# Side-chain swaps in an antibody against a ubiquitin-like domain

The target was a ubiquitin-like domain-containing protein from Bilateria: QINLKLILVSGKTKEFLFYPSDCVGVITQHVYENWPSGWSDEVLPPRNILRLIYQGRFLHGNVTLGALHLHPGSTTVMHLVMREQLPEPNYQGLV

The starting antibody Fv, numbered sequentially along each chain, was: VH: QVQLVQSGAEVKKPGSSVKVSCKASGYTFTKYNIHWVRQAPGQGLEWIGYISPRNGKTEYNQKFKDKATITADESTNTAYMELSSLRSEDTAVYYCARSYNGYDYWGQGTLVTVSS VL: DIQMTQSPSTLSASVGDRVTITCSASSSVLILHWYQQKPGKAPKLLIYTIFLLASGVPARFSGSGSGTEFTLTISSLQPDDFATYYCHQVRDNLSTFGQGTKVEVK

This is the structural model for those sequences.
């Protein structure tokens, strides 16, 4: 399993374990549905608009962790932000 | 549409207190934290603390922990900051700001002048 | 306590110049925002989460960095961009601002 450390805009963090086969869309939906108790003071929007950012780029919902070549046993940091719309897939800021 | 409107300028004597208001409109008040930031004349920005209006939780910069008291009134969509034991070095513009993706909306600022 | 130091303190530039402002942290920072402030006005959010443009901010503004070093870049300075710029780190809702960088007419 791959350890993701997710960072909110408030600077709060939480670690989650996912499989290499998990795509970003599954990951953000899981976090939305299982909002950590330590984040009870954070805004949870009325619908899932969570997005992941890795190495300065938004990740498209269909991208798997395996496609990013992440290593089990190490911690990967990603920003978790709330944003209504992602850029189109061929936009330079989207992986 | 989102707007934070602060109370007017205040002139105070040393040792007194002041309460600055910040009325929010155009969004659900309890959904976002309100932060307070001050700026002394010719100086930079200095964070004071925040309140979460949904549960009343506050956190303060250690420097201001015995100086500032932050509250909120959900019925009027208004946050308050009270400064006690005022000194001349407390002379500053005091801002409130909403926190979402950064501090995305700010009040117009309230000048508090402390002089004898 | 995290200290945020901006460099330079003052920068003289002309319209059309590429302007780079640096923010250095005393320890590693994960969340950093940038604000623009003009005299007599409240600060305005430019960039959040190191590199994301706030709503309505022109594309000539960009942010980058990680760890302890961060930059704000204006690719082609416009007359509207003469202002003071602040970086802002956030950890568990607790905040520290840099001391500011004034960008003024050369």
């Amino acid at each position: 399993q791959i350890n993701l450390k997710l960072i909110l805009v408030s600077g709060k963090t939480k670690e989650f374990l996912f499989y290499p086969s998990d795509c970003v869309g599954v990951i953000t939906q899981h976090v939305y549905e299982n909002w950590p108790s330590g984040w009870s003071d954070e805004v949870l929007p009325p619908r899932n608009i969570l997005r992941l950012i890795y190495q300065g780029r938004f990740l498209h919902g269909n991208v798997t962790l395996g496609a990013l070549h992440l290593h089990p046993g190490s911690t990967t940091v990603m920003h978790l932000v709330m944003r209504e719309q992602l850029p189109e897939p061929n936009y330079q800021g989207l992986v | 549409q989102v707007q934070l409107v602060q109370s007017g300028a205040e002139v105070k004597k040393p040792g007194s207190s002041v309460k600055v208001s910040c009325k929010a409109s155009g969004y659900t008040f309890t959904k976002y934290n309100i932060h307070w930031v001050r700026q002394a004349p010719g100086q930079g920005l200095e964070w004071i603390g925040y309140i979460s209006p949904r549960n009343g939780k506050t956190e303060y910069n250690q420097k201001f922990k015995d100086k500032a008291t932050i509250t909120a009134d959900e019925s009027t969509n208004t946050a308050y900051m009270e400064l006690s034991s005022l000194r001349s070095e407390d002379t500053a513009v005091y801002y409130c700001a909403r926190s979402y993706n950064g501090y995305d909306y700010w009040g117009q600022g309230t000048l508090v002048t402390v002089s004898s | 306590d995290i200290q945020m130091t901006q460099s330079p303190s003052t920068l003289s530039a002309s319209v059309g110049d590429r302007v780079t402002i640096t923010c250095s942290a005393s320890s590693s920072v994960l969340i950093l925002h940038w604000y623009q402030q003009k005299p007599g006005k409240a600060p305005k959010l430019l960039i959040y989460t190191i590199f994301l443009l706030a709503s309505g901010v022109p594309a000539r503004f960009s942010g980058s960095g990680s760890g302890t070093e961060f930059t704000l870049t204006i690719s082609s300075l416009q007359p509207d961009d003469f202002a003071t710029y602040y970086c802002h780190q956030v950890r568990d809702n607790l905040s520290t601002f840099g001391q500011g960088t004034k960008v003024e007419v050369k």

Every structure and effect on binding described here came from computation, not experiment.

## Light I31L + T49D

Light Ile31 in CDR-L1 lay against target Ile7, Leu8 and Val9, and light Thr49 in CDR-L2 against His79. In this candidate, the predicted interaction was greatly weakened. No reliable pose emerged. Altered branching or a charge in a snug site may have been responsible.

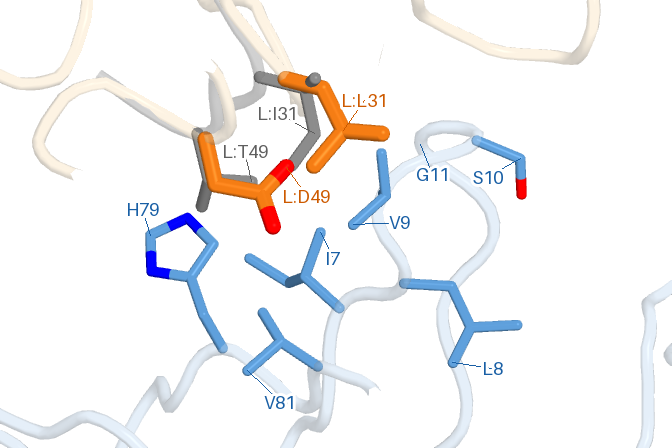
Light I31L + T49D overlaid on the earlier pose near target Ile7, Val9 and His79, with old side chains gray, new ones orange and target residues blue. Dashes in these pictures mark polar contacts in a single prediction; the text follows the consensus of the predictions, so the two can differ.

## Heavy N55S + N101Q

Heavy Asn55 in CDR-H2 hydrogen-bonded to target Asp41, and heavy Asn101 in CDR-H3 to the Met82 backbone. With both swaps, the binder likely ranked above the starting design, and it became the best design so far.

Both bonds survived, and the longer Gln101 also rested against Val9 and Met82. Heavy Ser52 gained a hydrogen bond to Asp41, while heavy Lys57 lost its salt bridge there. Either swap could have supplied the benefit.

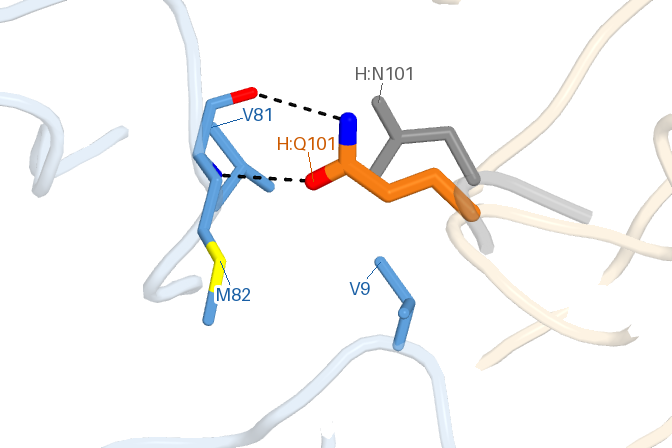
Heavy N101Q beside target Val9, Val81 and Met82.

## Light I31V

Light Ile31 now touched target Ile7 and Val9. The modelled interface after I31V was plausibly as stable as before, and the swap was not kept. Valine traded Ile7 for Gly11 while holding Val9, suggesting that a smaller β-branched residue sufficed.

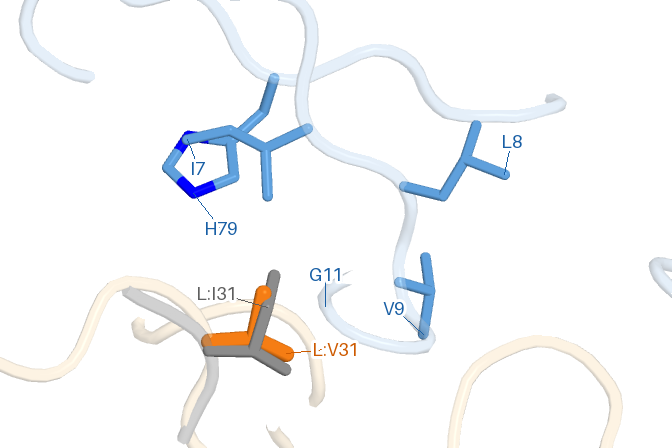
Light I31V near target Ile7, Val9 and Gly11.

## Light L30H + S95G

Light Leu30 contacted target Ile7 and hydrogen-bonded through its backbone to His79, while light Ser95 in CDR-L3 had no lasting target contact. For this pair, predicted binding was higher, and both swaps were carried forward.

His30 preserved those interactions and also reached Val77, although heavy Tyr100 lost Met82. The ring may have covered the target strands better, but an indirect effect of Gly95, still out of contact, remained possible.

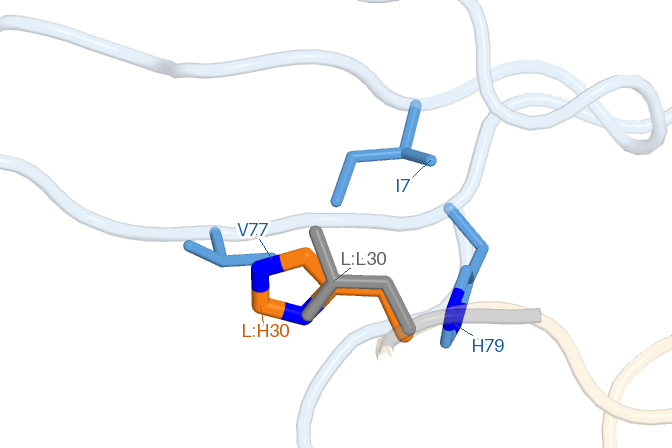
Light L30H beside target Ile7, Val77 and His79.

## Heavy S52D + S99Y

Heavy Ser52 hydrogen-bonded to target Asp41, and heavy Ser99 grazed Val43. The candidate's predicted affinity decreased sharply. It could not be placed reliably. Asp52 would have faced another carboxylate, and Tyr99 may have crowded the interface.

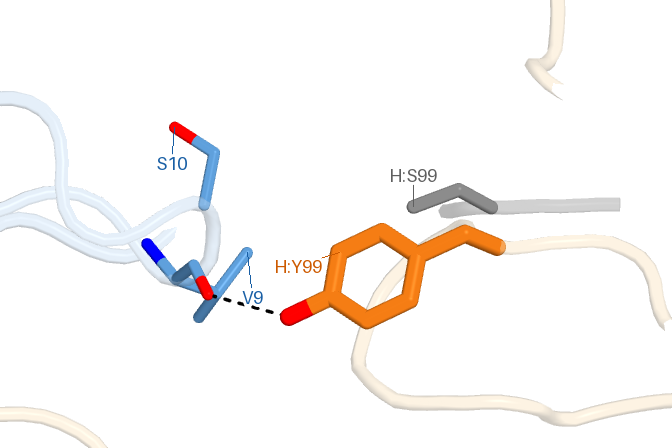
Heavy S99Y near target Val9 and Ser10.

## Light F51W + L52Y

In CDR-L2, light Phe51 touched target Ile53 and Gly56, and light Leu52 nestled among Ile53, Phe58 and Val81. The computed interaction was much weakened. The pose became uncertain, perhaps because this largely hydrophobic patch could not accommodate both larger side chains.

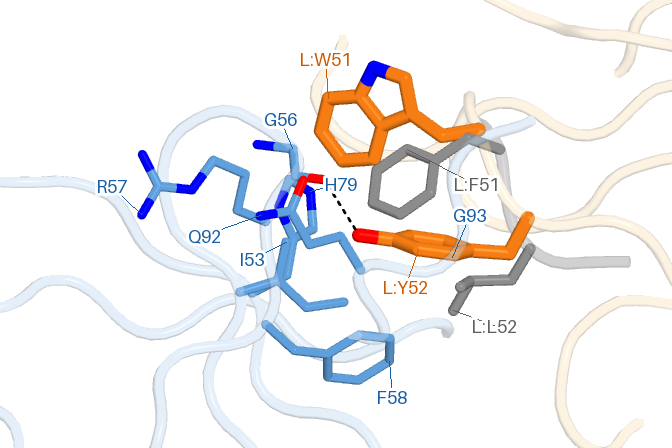
Light F51W + L52Y near target Ile53, Gly56 and Phe58.

## Light V90A + N93G

In CDR-L3, light Val90 touched target Ser10, while light Asn93 bonded to Ser10 backbone to backbone and hydrogen-bonded to Glu42. The candidate likely ranked alongside the best design so far, which was retained.

Both smaller residues kept their Ser10 interactions. The Glu42 bond and light Asp92's backbone bond to Ser10 disappeared, possibly offset by a new bond from light His33 to the Val9 backbone.

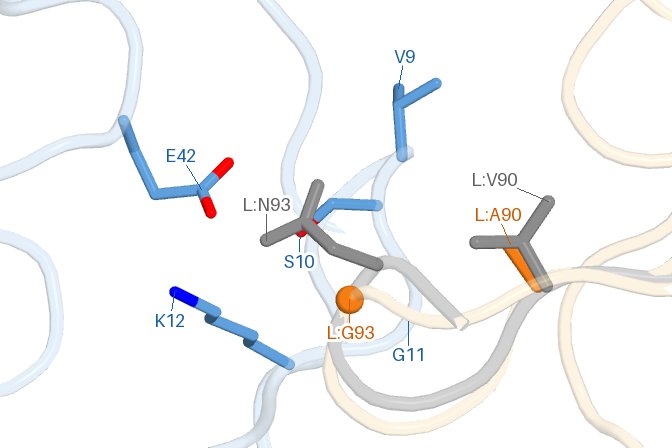
Light V90A + N93G near target Ser10 and Glu42.

## Heavy S55R + E59A

Heavy Ser55 hydrogen-bonded to target Asp41, whereas heavy Glu59 had no persistent partner on the target. The modelled interface after these swaps was plausibly less stable.

Arg55 formed a salt bridge with Asp41 and a hydrogen bond to Ser40, and Ala59 stayed clear. However, heavy Ser52 lost its Asp41 bond and heavy Arg54 lost Leu44, so the bulky arginine may have disturbed its neighbors.

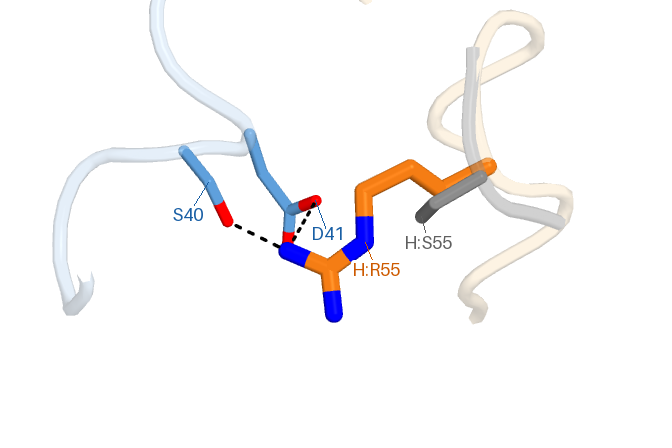
Heavy S55R beside target Ser40 and Asp41.

## Heavy N33T + S99L

Heavy Asn33 in CDR-H1 only brushed target Asp41, as heavy Ser99 did Val43. Predicted binding was lower. Thr33 remained marginal, and Leu99 reached Ser10, but heavy Gln101 lost its packing with Val9 and Met82, and light Leu52 lost Val81. Added bulk at position 99 may have displaced them.

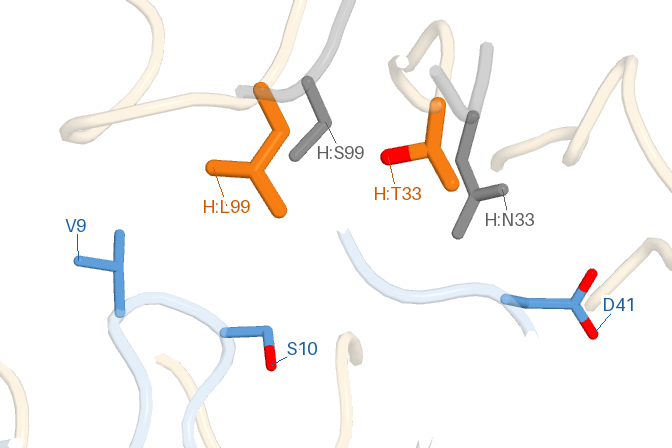
Heavy N33T + S99L near target Val9, Ser10 and Asp41.

## Heavy Y100E + light Y48S

Heavy Tyr100 leaned on target Val43, and light framework Tyr48 skimmed Val9. Predicted affinity decreased steeply. Glu100 formed a salt bridge with target Arg51, Ser48 grazed Phe58, and heavy Ser52 and Arg54 lost bonds to Asp41 and Glu42. Removing both rings apparently shifted the binder, at a cost the new charge pair did not repay.

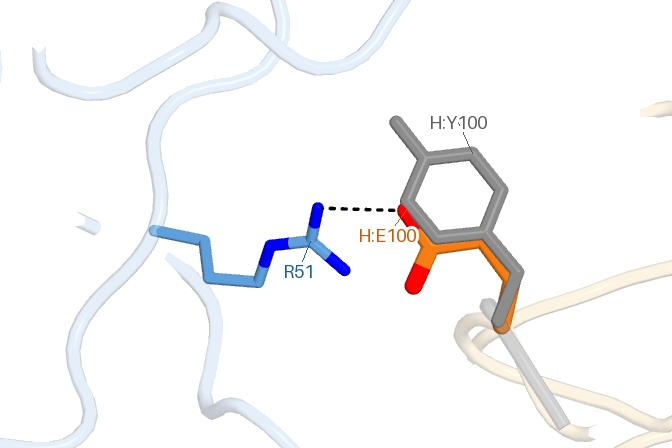
Heavy Y100E beside target Arg51, with the old binder overlaid on the new pose.

## Heavy R54H + light L52D

Heavy Arg54 hydrogen-bonded to the backbone of target Ser40 and Glu42 and touched Leu44, while light Leu52 occupied its hydrophobic patch. The predicted interaction was severely weakened. No dependable pose was found. Histidine lacked arginine's reach, and aspartate would have been costly to bury.

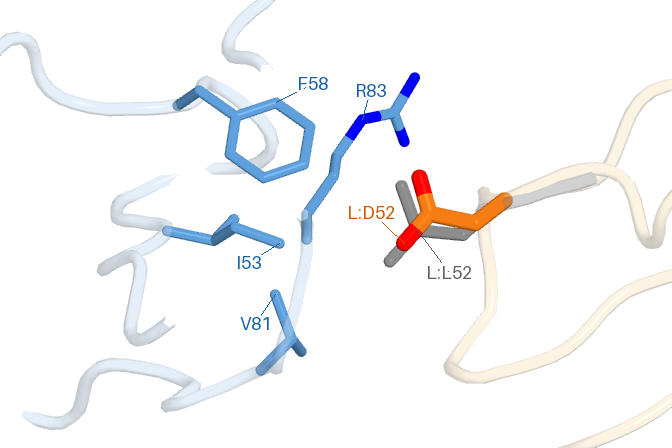
Light L52D overlaid on the earlier pose near target Ile53, Phe58 and Val81.

## Heavy S55G + light L52D

Heavy Ser55 bonded to target Asp41, and light Leu52 contacted Ile53, Phe58 and Val81. This candidate likely ranked far below the best design so far. Its placement was again unresolved. Glycine removed a hydroxyl, but the shared L52D was the likelier cause, though it was never tested alone.

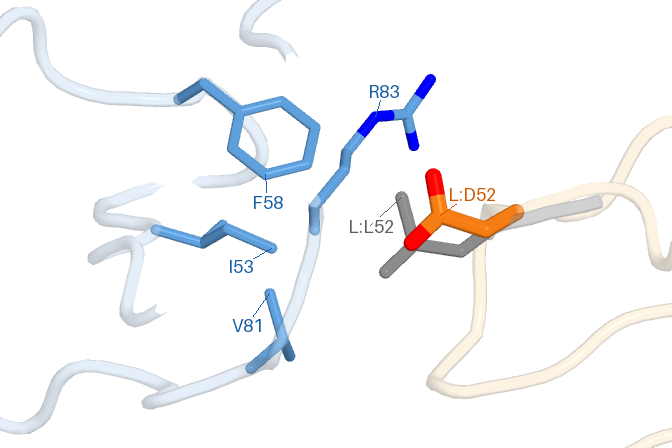
Light L52D superimposed on the earlier pose beside target Ile53, Phe58 and Val81.

## Heavy K31Q + E59D

Heavy Lys31 in CDR-H1 scarcely reached target Val43, and heavy Glu59 lay outside the interface. The modelled complex was plausibly as stable as before, and neither swap was kept. Contacts were unchanged, consistent with peripheral positions.

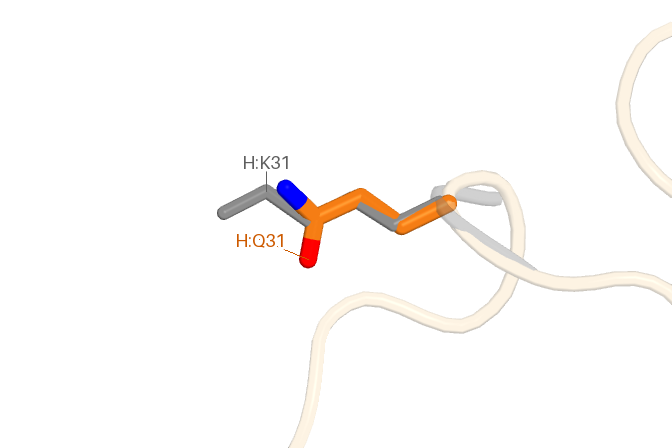
Heavy K31Q, with no target residue close enough to draw.

## Heavy Q101Y

Heavy Gln101 rested against target Val9 and Met82 and bonded to the Met82 backbone. For Q101Y, computed binding was far lower. Tyrosine kept these contacts, so they did not explain the drop. Heavy Ser52 lost Asp41 and heavy Arg54 lost Leu44, hinting that the ring nudged the binder out of position.

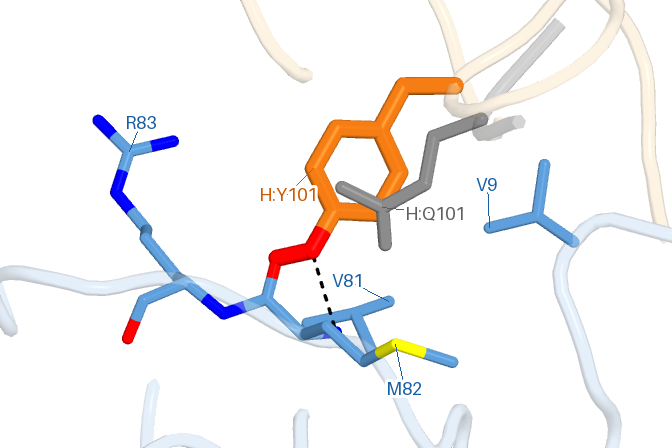
Heavy Q101Y near target Val9, Met82 and Arg83.

## Heavy N33K

Heavy Asn33 made only glancing contact with target Asp41. The N33K candidate's predicted affinity increased, and the swap was kept.

Lysine hydrogen-bonded to the Asp41 backbone and formed a salt bridge with Glu42, and heavy Tyr100 regained Met82. Its length and charge probably suited this acidic loop, outweighing packing lost elsewhere, including that of light Phe51 with Ile53.

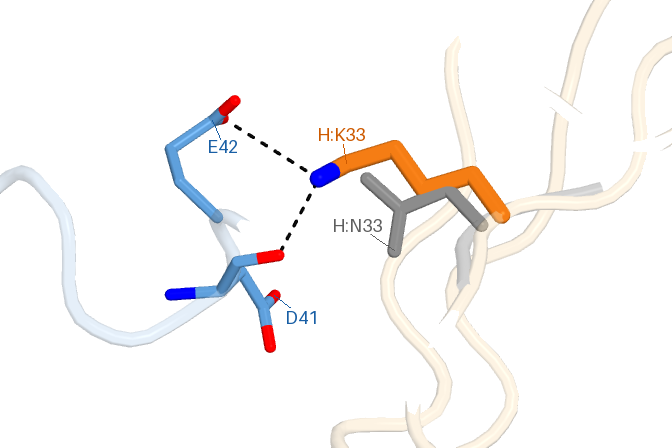
Heavy N33K beside target Asp41 and Glu42.

## What the target favors

The best design overall combined heavy N33K + N55S + N101Q with light L30H + S95G. It had a confidently modelled interface and was predicted to bind far better than the start.

Its sequence was: VH: QVQLVQSGAEVKKPGSSVKVSCKASGYTFTKYKIHWVRQAPGQGLEWIGYISPRSGKTEYNQKFKDKATITADESTNTAYMELSSLRSEDTAVYYCARSYQGYDYWGQGTLVTVSS VL: DIQMTQSPSTLSASVGDRVTITCSASSSVHILHWYQQKPGKAPKLLIYTIFLLASGVPARFSGSGSGTEFTLTISSLQPDDFATYYCHQVRDNLGTFGQGTKVEVK

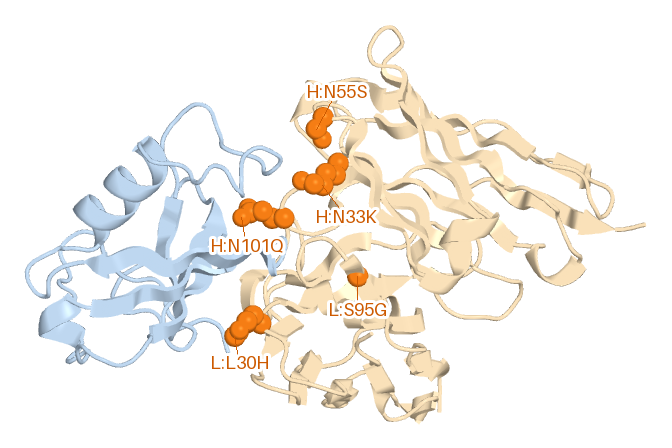
The final complex, with the target pale blue, the binder pale orange and changed side chains as orange spheres.

At the target's Asp41–Glu42 loop, the predictions favored a long cation at heavy 33 and small hydrogen-bond donors at heavy 52 and 55, with heavy Arg54 reaching the nearby backbone. Against target Val9, Val43 and Met82, they favored heavy Tyr100 and a slender, polar Gln101.

On the light chain, they favored His30 and a β-branched residue at 31 along the Ile7–Val9 stretch, and leucine at 52 against Ile53, Phe58 and Val81. CDR-L3 held target Ser10 largely through its backbone and tolerated smaller side chains at 90 and 93.

The predictions disfavored tyrosine at heavy 101. Judging from paired swaps, they also argued against bulk at heavy 55 and 99, larger rings in CDR-L2, and acids facing Asp41 or the hydrophobic patch. New salt bridges did not suffice when surrounding contacts were disrupted.